Side-chain chemistry of a nanobody against endonuclease III

A charged protein surface is hard to bind, because every polar group stripped of water needs a new partner. This site on endonuclease III from TACK group archaea posed that problem, mixing lysines, arginines and aspartates with a few nonpolar side chains.

Target sequence: MSLPGIGPKTADILLLFCAGKPVLPVDTHVNRVSKRLGLVSLDDKDYDSIRMKLEGLYAPEDYFAVHMLFIALGRKYCKALKPLCNLCPLNGLCPSAKF

Starting nanobody: EVKLVESGGGLVQPGGSLRLSCAASGSSLPIDLMGWYRQTPGKQRDLVADIDIYGFTDYGDSVKGRFTISRDNTKNTVYLQMNSLKPEDTAVYYCYGEDGVGNHYWGQGTQVTVSS

Structure prediction before any mutation:
């Protein structure tokens, strides 16, 4: 269901947070972190494609925790410009890490 | 097309204040991350402040405690209140936006000059 003026990201956030439905919303932090970690192609600009790829990597019961952890990582370490990879807890696993 | 338009720059004396505004147009949805970077000649753009759609903020170390970022999602606008300005704050200030699928947007920049 699509409401006027509401994009698929907003609908997914409402489904996850308000209705408890098993979706993994993609925001700017989720998008950036997942792409830098190699979970999603850097070239994928389709919201639904990105969301479905991430949903395929985790169990539905983990979607909320994964969503919140990507946001926390993107806010604290994996910043849009000049990421703090030397402080990032995933730096040993991340193919994009720069020191 | 998404456009970011800055306003509020100018010349101010040390210790003074300015308030920058950046309005985003061409998008019916709030831009996920909005903020400000600044650049002096010959240097890279450095983070001044950003704010996401959840209201969480980040600041460059040199402006913490002096600058405050805020946003009005109903106007798709971000504001930067700059207090206690110093000559080293002199730069071109660029509004920046990043959406949820990896598109990046830059304003054209506004000059802030702090000089006695």
């Amino acid at each position: 269901m699509s409401l006027p003026g509401i994009g698929p990201k907003t609908a997914d956030i409402l489904l996850l947070f308000c209705a408890g439905k098993p979706v993994l919303p993609v925001d700017t932090h989720v998008n950036r972190v997942s792409k830098r970690l190699g979970l999603v192609s850097l070239d994928d600009k389709d919201y639904d494609s990105i969301r479905m790829k991430l949903e395929g990597l985790y169990a539905p019961e983990d979607y909320f925790a994964v969503h919140m952890l990507f946001i926390a990582l993107g806010r604290k370490y994996c910043k849009a410009l000049k990421p703090l990879c030397n402080l990032c807890p995933l730096n040993g696993l991340c193919p994009s890490a720069k020191f | 097309e998404v456009k970011l338009v800055e306003s509020g720059g100018g010349l101010v004396q040390p210790g003074g204040s300015l308030r920058l505004s950046c309005a985003a147009s061409g998008s019916s949805l709030p831009i996920d991350l909005m903020g400000w970077y600044r650049q002096t000649p010959g240097k890279q753009r450095d983070l001044v402040a950003d704010i996401d759609i959840y209201g969480f903020t980040d600041y460059g170390d040199s402006v913490k405690g002096r600058f405050t970022i805020s946003r009005d999602n109903t106007k798709n606008t971000v504001y930067l209140q700059m207090n206690s300005l110093k000559p080293e704050d002199t730069a071109v200030y660029y509004c920046y936006g990043e959406d949820g699928v990896g598109n990046h947007y830059w304003g054209q920049g506004t000059q802030v000059t702090v000089s006695s």

All structures and effects on binding described here were computed, not measured. Residues are numbered sequentially along each chain, without an antibody numbering scheme. Each variant was compared with the baseline, the best design up to that point.

1. The predicted effect of Y54Q/G102Y was probably no real difference in affinity. In CDR2, Tyr54 had hydrogen-bonded to target Asp27 and rested against Ile71, whereas glutamine only grazed target Arg75. In CDR3, Tyr102 reached target Arg32, Lys35 and Leu42, where glycine had offered little contact, and the binder's Gly100 backbone gained a hydrogen bond to target Asn31. Gains and losses may have cancelled, and the baseline stayed.

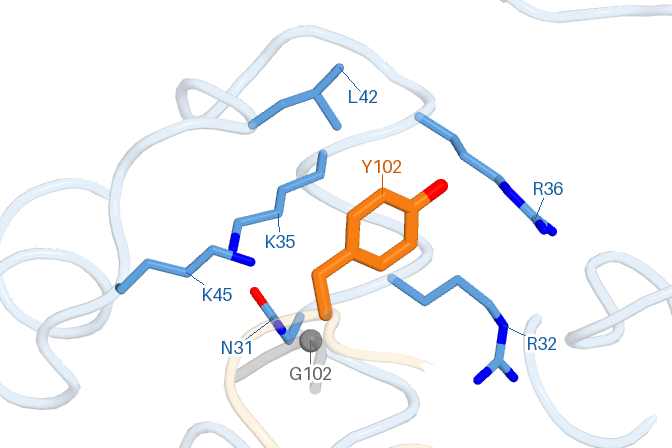
G102Y near target Arg32, Lys35 and Leu42, with the old residue gray, the new one orange and target residues blue. These views use one predicted model apiece and draw its polar contacts as dashes; a bond that most other predictions lack is treated as absent in the text.

2. For E98S/V101Y, the computed call was weakened binding. In CDR3, Glu98 had formed a hydrogen bond with target Thr28 and a salt bridge with Arg32, while Val101 sat against target Lys45, Tyr47 and Ile50. The variant could not be placed reliably. Tyrosine may have crowded that patch, but neither swap was tested alone.

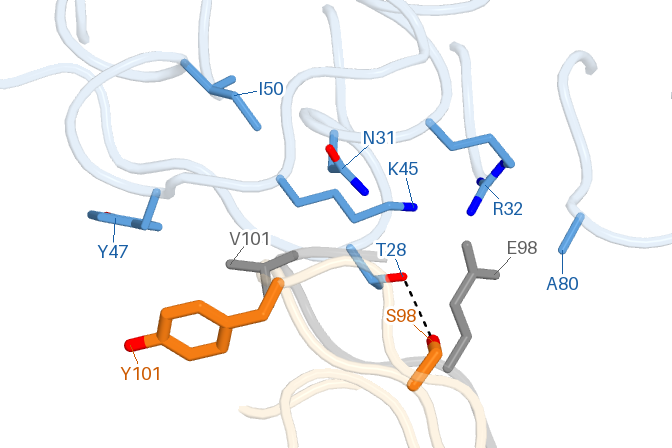
E98S/V101Y with target Thr28, Arg32, Lys45, Tyr47 and Ile50.

3. Set against the baseline, D58L was predicted to be inferior. Asp58 in CDR2 had paired with target Lys79, and no dependable binding arrangement emerged with leucine. A nonpolar side chain probably left that lysine without its countercharge.

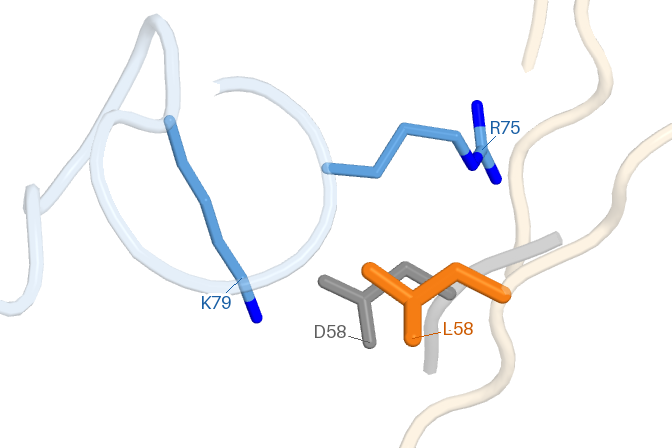
D58L beside target Arg75 and Lys79.

4. The D32N variant showed poorer modelled binding. Asp32 in CDR1 had made a salt bridge with target Lys9 and lain against Thr28, hydrogen-bonding to its backbone. The new complex was uncertain, but since asparagine has nearly the same shape, the result suggested that the charged carboxylate mattered.

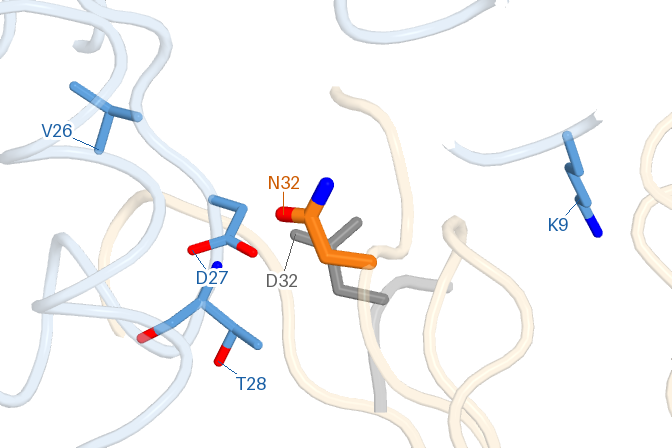
D32N with target Lys9, Asp27 and Thr28.

5. Against the target, the I53L form was expected to perform on a par with the baseline. Both isomers merely brushed target Lys9 from CDR2, so side-chain branching probably mattered little. The binder's Tyr54 lost its hydrogen bond to target Asp27 without evident cost. The swap was not kept.

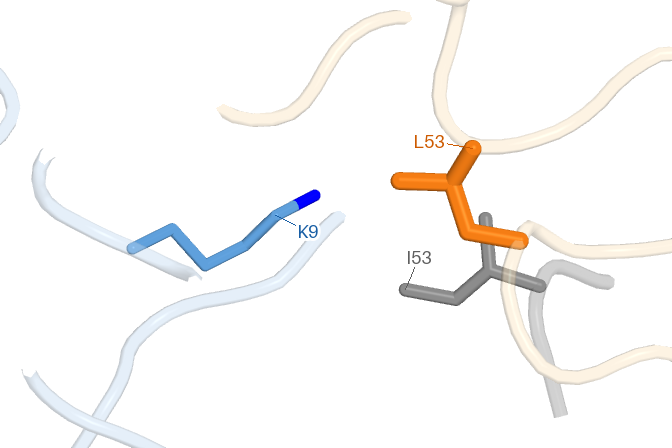
I53L near target Lys9.

6. E98G came out ahead in the prediction and became the baseline. Glycine gave up the salt bridge to target Arg32 and the hydrogen bond to Thr28. The binder's Leu33 now settled against target Thr28, while its Asp32 lost hold of target Lys9 and Thr28. These contacts did not readily explain the gain, although a more flexible CDR3 may have let the nanobody sit differently.

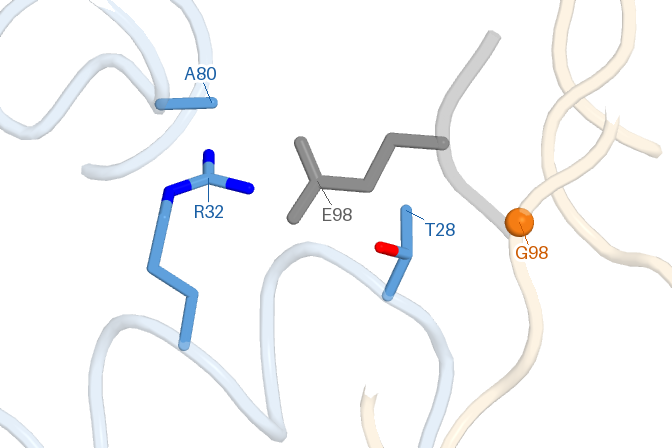
E98G with target Thr28, Arg32 and Ala80.

7. The model's read on G100H was a probable loss in affinity. Gly100 in CDR3 had lightly touched target Val26, Asp27, Thr28, Asn31 and Ile50. Histidine yielded no trustworthy complex, perhaps because its ring was too bulky for such close surroundings.

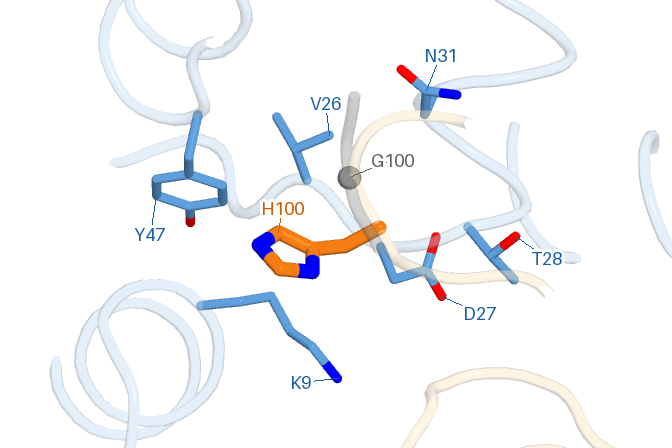
G100H among target Val26, Asp27, Thr28 and Asn31.

8. For Y54I/F56E, the prediction was weaker binding. In this baseline, Tyr54 lay against target Ile13, His67 and Ile71 and hydrogen-bonded to His67, while Phe56 met target Gly5, Met68 and Arg75. The variant's placement was unresolved. Removing both CDR2 rings probably cost packing, though their separate shares were unknown.

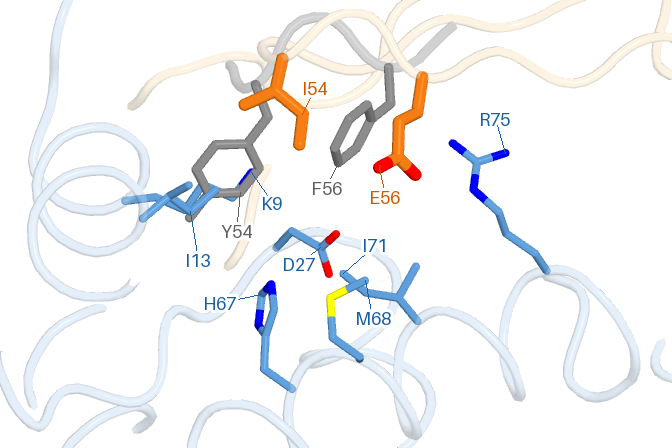
Y54I/F56E with target Ile13, His67, Met68, Ile71 and Arg75.

9. Compared with the baseline, F56W/V101F had far inferior computed binding. Both swaps enlarged side chains already in contact, Phe56 with target Gly5, Met68 and Arg75, and Val101 with target Lys45, Tyr47 and Ile50. No convincing fit emerged, and crowding at either position was a plausible cause.

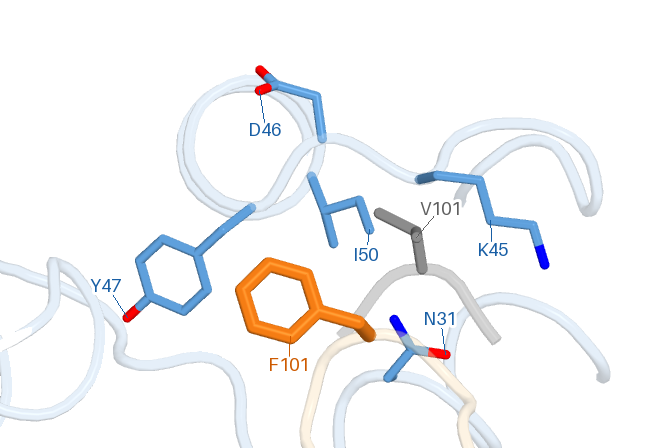
V101F beside target Lys45, Tyr47 and Ile50.

10. The L29Q variant showed poorer predicted binding. Leu29 in CDR1 had skimmed target Tyr47, and glutamine instead made glancing contact with target Lys9. Such marginal contacts did not explain the loss, though leucine may have helped to shape its own loop.

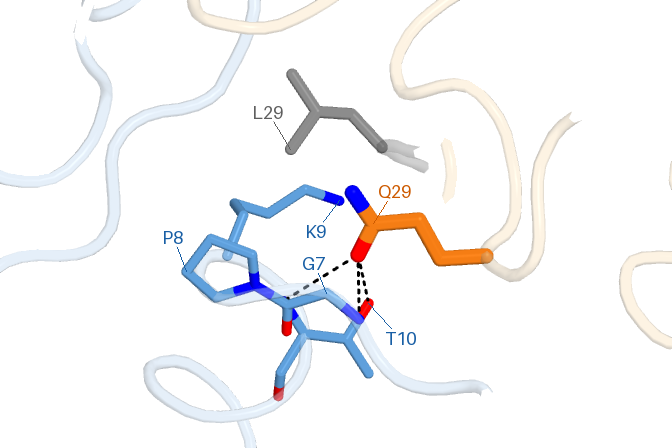
L29Q near target Pro8, Lys9 and Thr10, with the old binder laid onto the new pose.

11. In the model, the V101I form performed about as well as the baseline. Isoleucine covered the same target residues as valine, Lys45, Tyr47 and Ile50. The patch apparently accepted an extra carbon on a branched aliphatic side chain without rewarding it, and valine stayed.

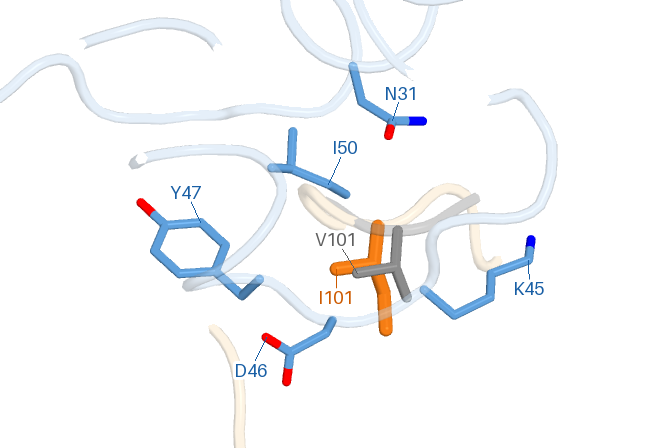
V101I with target Lys45, Tyr47 and Ile50.

12. D99Y was expected to come out behind the baseline. Asp99 in CDR3 had only faint contact with target Thr28, and the tyrosine variant could not be positioned with confidence. The contacts offered no clear cause, although a change in loop shape was possible.

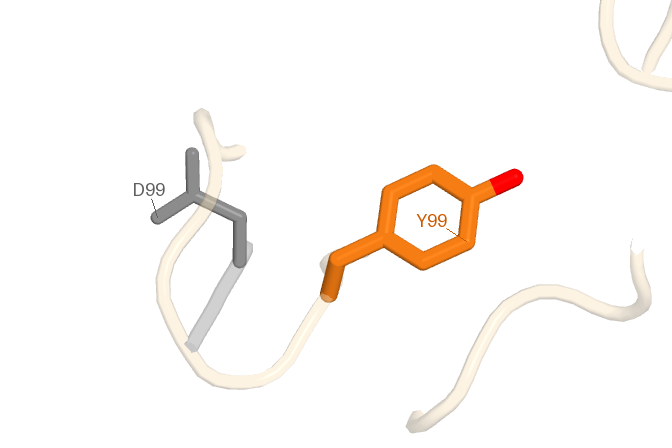
D99Y, with no target residue close enough to be drawn.

13. The computed read on G98E/G100N was a probable gain in affinity, and both swaps were carried forward. Restored Glu98 regained its hydrogen bond to target Thr28 and salt bridge with Arg32, while Asn100 pressed against target Asp27, which glycine had only grazed. The binder's Asp32 and Asp52 recovered hydrogen bonds to the target's Thr28 backbone and His29, respectively. Meanwhile, binder Leu33 left target Thr28, and Tyr54 lost its packing with target Ile13 and its bond to His67. The design now differed from the start only by G100N, which indirectly suggested that asparagine, smaller than histidine, suited this space.

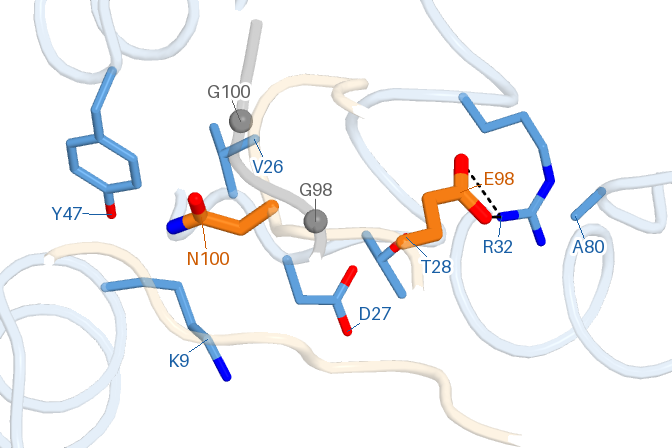
G98E/G100N with target Asp27, Thr28 and Arg32.

14. For Y54R/G102H, the modelled call was greatly weakened binding. Arg54 traded tyrosine's contacts with target Asp27 and Ile71 for packing and a hydrogen bond with His67. His102 kept glycine's backbone bond to target Lys45. Elsewhere, binder Leu33 returned to target Thr28, and Val101 lost its backbone bond to target Lys35. Positive charge near target Lys9 and Arg75 may have been costly, but the swaps were not separated.

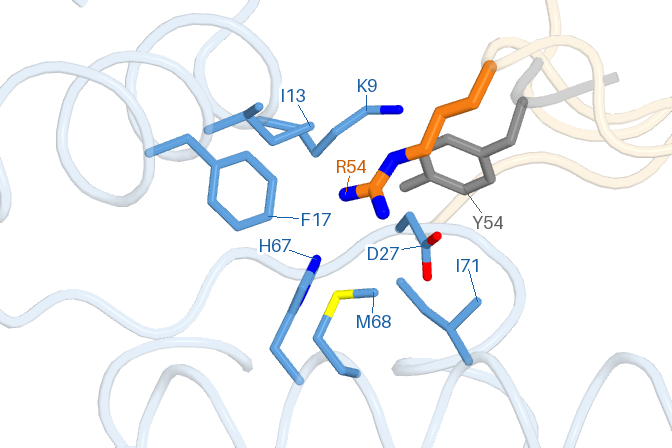
Y54R with target Lys9, Asp27, His67 and Ile71.

15. Set against the baseline, V101E was predicted to be far inferior. Valine had nestled against target Lys45, Tyr47 and Ile50, with a backbone hydrogen bond to Lys35. Glutamate gave no reliable structure of the complex. Despite the nearby lysines, this patch probably offered mostly nonpolar surface, where burying a carboxylate is expensive.

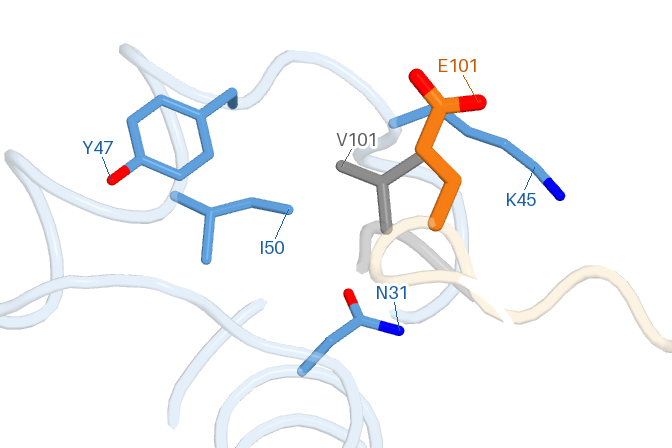
V101E beside target Lys45, Tyr47 and Ile50.

16. The Y54D variant showed far better predicted binding and became the baseline. Aspartate gave up tyrosine's hydrogen bond to target Asp27 and its packing with Asp27 and Ile71, forming salt bridges with target Lys9 and Arg75 instead. The binder's Asp32 also stopped packing against target Asp27. Attraction to the flanking cations apparently outweighed repulsion between the new carboxylate and that same target aspartate. This reading also fitted the absence of any gain in variants with glutamine, isoleucine or arginine here.

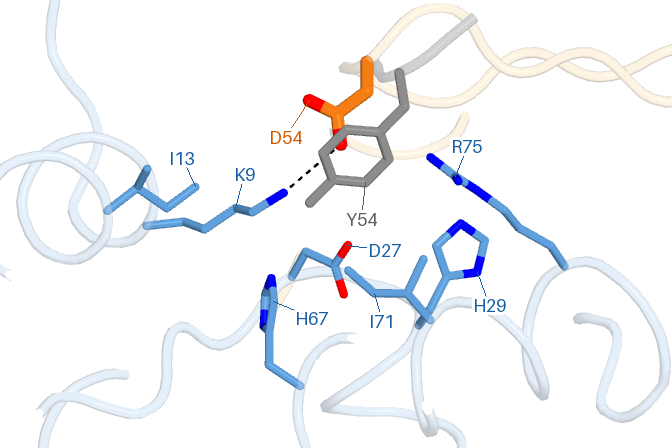
Y54D with target Lys9, Asp27 and Arg75.

17. Against the target, the D32R form was computed to perform far worse than the baseline. Asp32 had rested on target Thr28 and accepted a hydrogen bond from its backbone. Arginine left the binding geometry undetermined. Its long, positive side chain could not accept that bond and may also have been repelled by target Lys9.

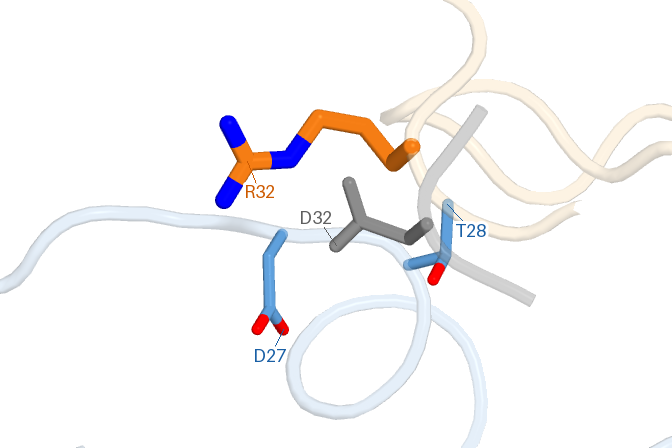
D32R beside target Asp27 and Thr28.

The best design overall was variant 16, which carried Y54D/G100N relative to the start. It was predicted to bind far better than the starting nanobody, through a confidently modelled interface.

Final sequence: EVKLVESGGGLVQPGGSLRLSCAASGSSLPIDLMGWYRQTPGKQRDLVADIDIDGFTDYGDSVKGRFTISRDNTKNTVYLQMNSLKPEDTAVYYCYGEDNVGNHYWGQGTQVTVSS

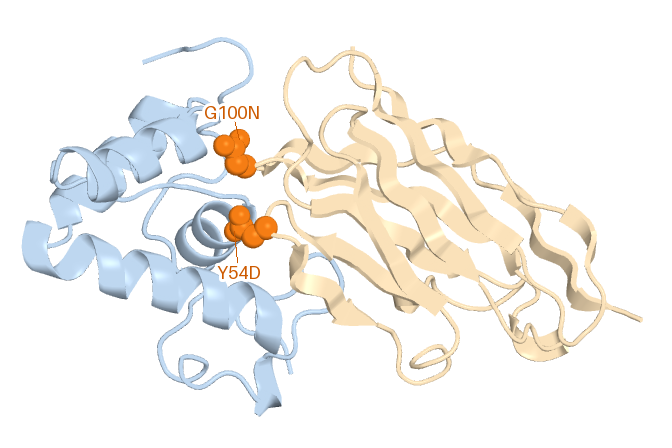
The final complex, with the target pale blue, the binder pale orange and the Y54D/G100N side chains as orange spheres.

The predictions favored carboxylates placed at specific partners. Binder Asp54 bridged target Lys9 and Arg75, Asp58 paired with target Lys79, and Asp32 held the target's Thr28 backbone. In CDR3, they favored valine or isoleucine at 101 against target Tyr47 and Ile50, and Asn100 together with Glu98, although glycine was preferred at 98 while position 100 was also glycine.

Other binder contacts were never tested individually. Asp52 engaged target His29 and Arg75, Phe56 leaned on target Arg75, Asp46 paired with target Lys82, and Tyr37, Tyr96 and Trp106 gathered around target Leu81.

The predictions disfavored removing the acid at binder position 32 or 58, and introducing Gln29, Tyr99, His100 or Glu101. On the evidence of paired swaps only, they also argued against arginine at 54, replacing Phe56, or placing an aromatic ring at 101. Overall, they favored negative charge facing the target's basic side chains and a compact aliphatic residue on its nonpolar patch.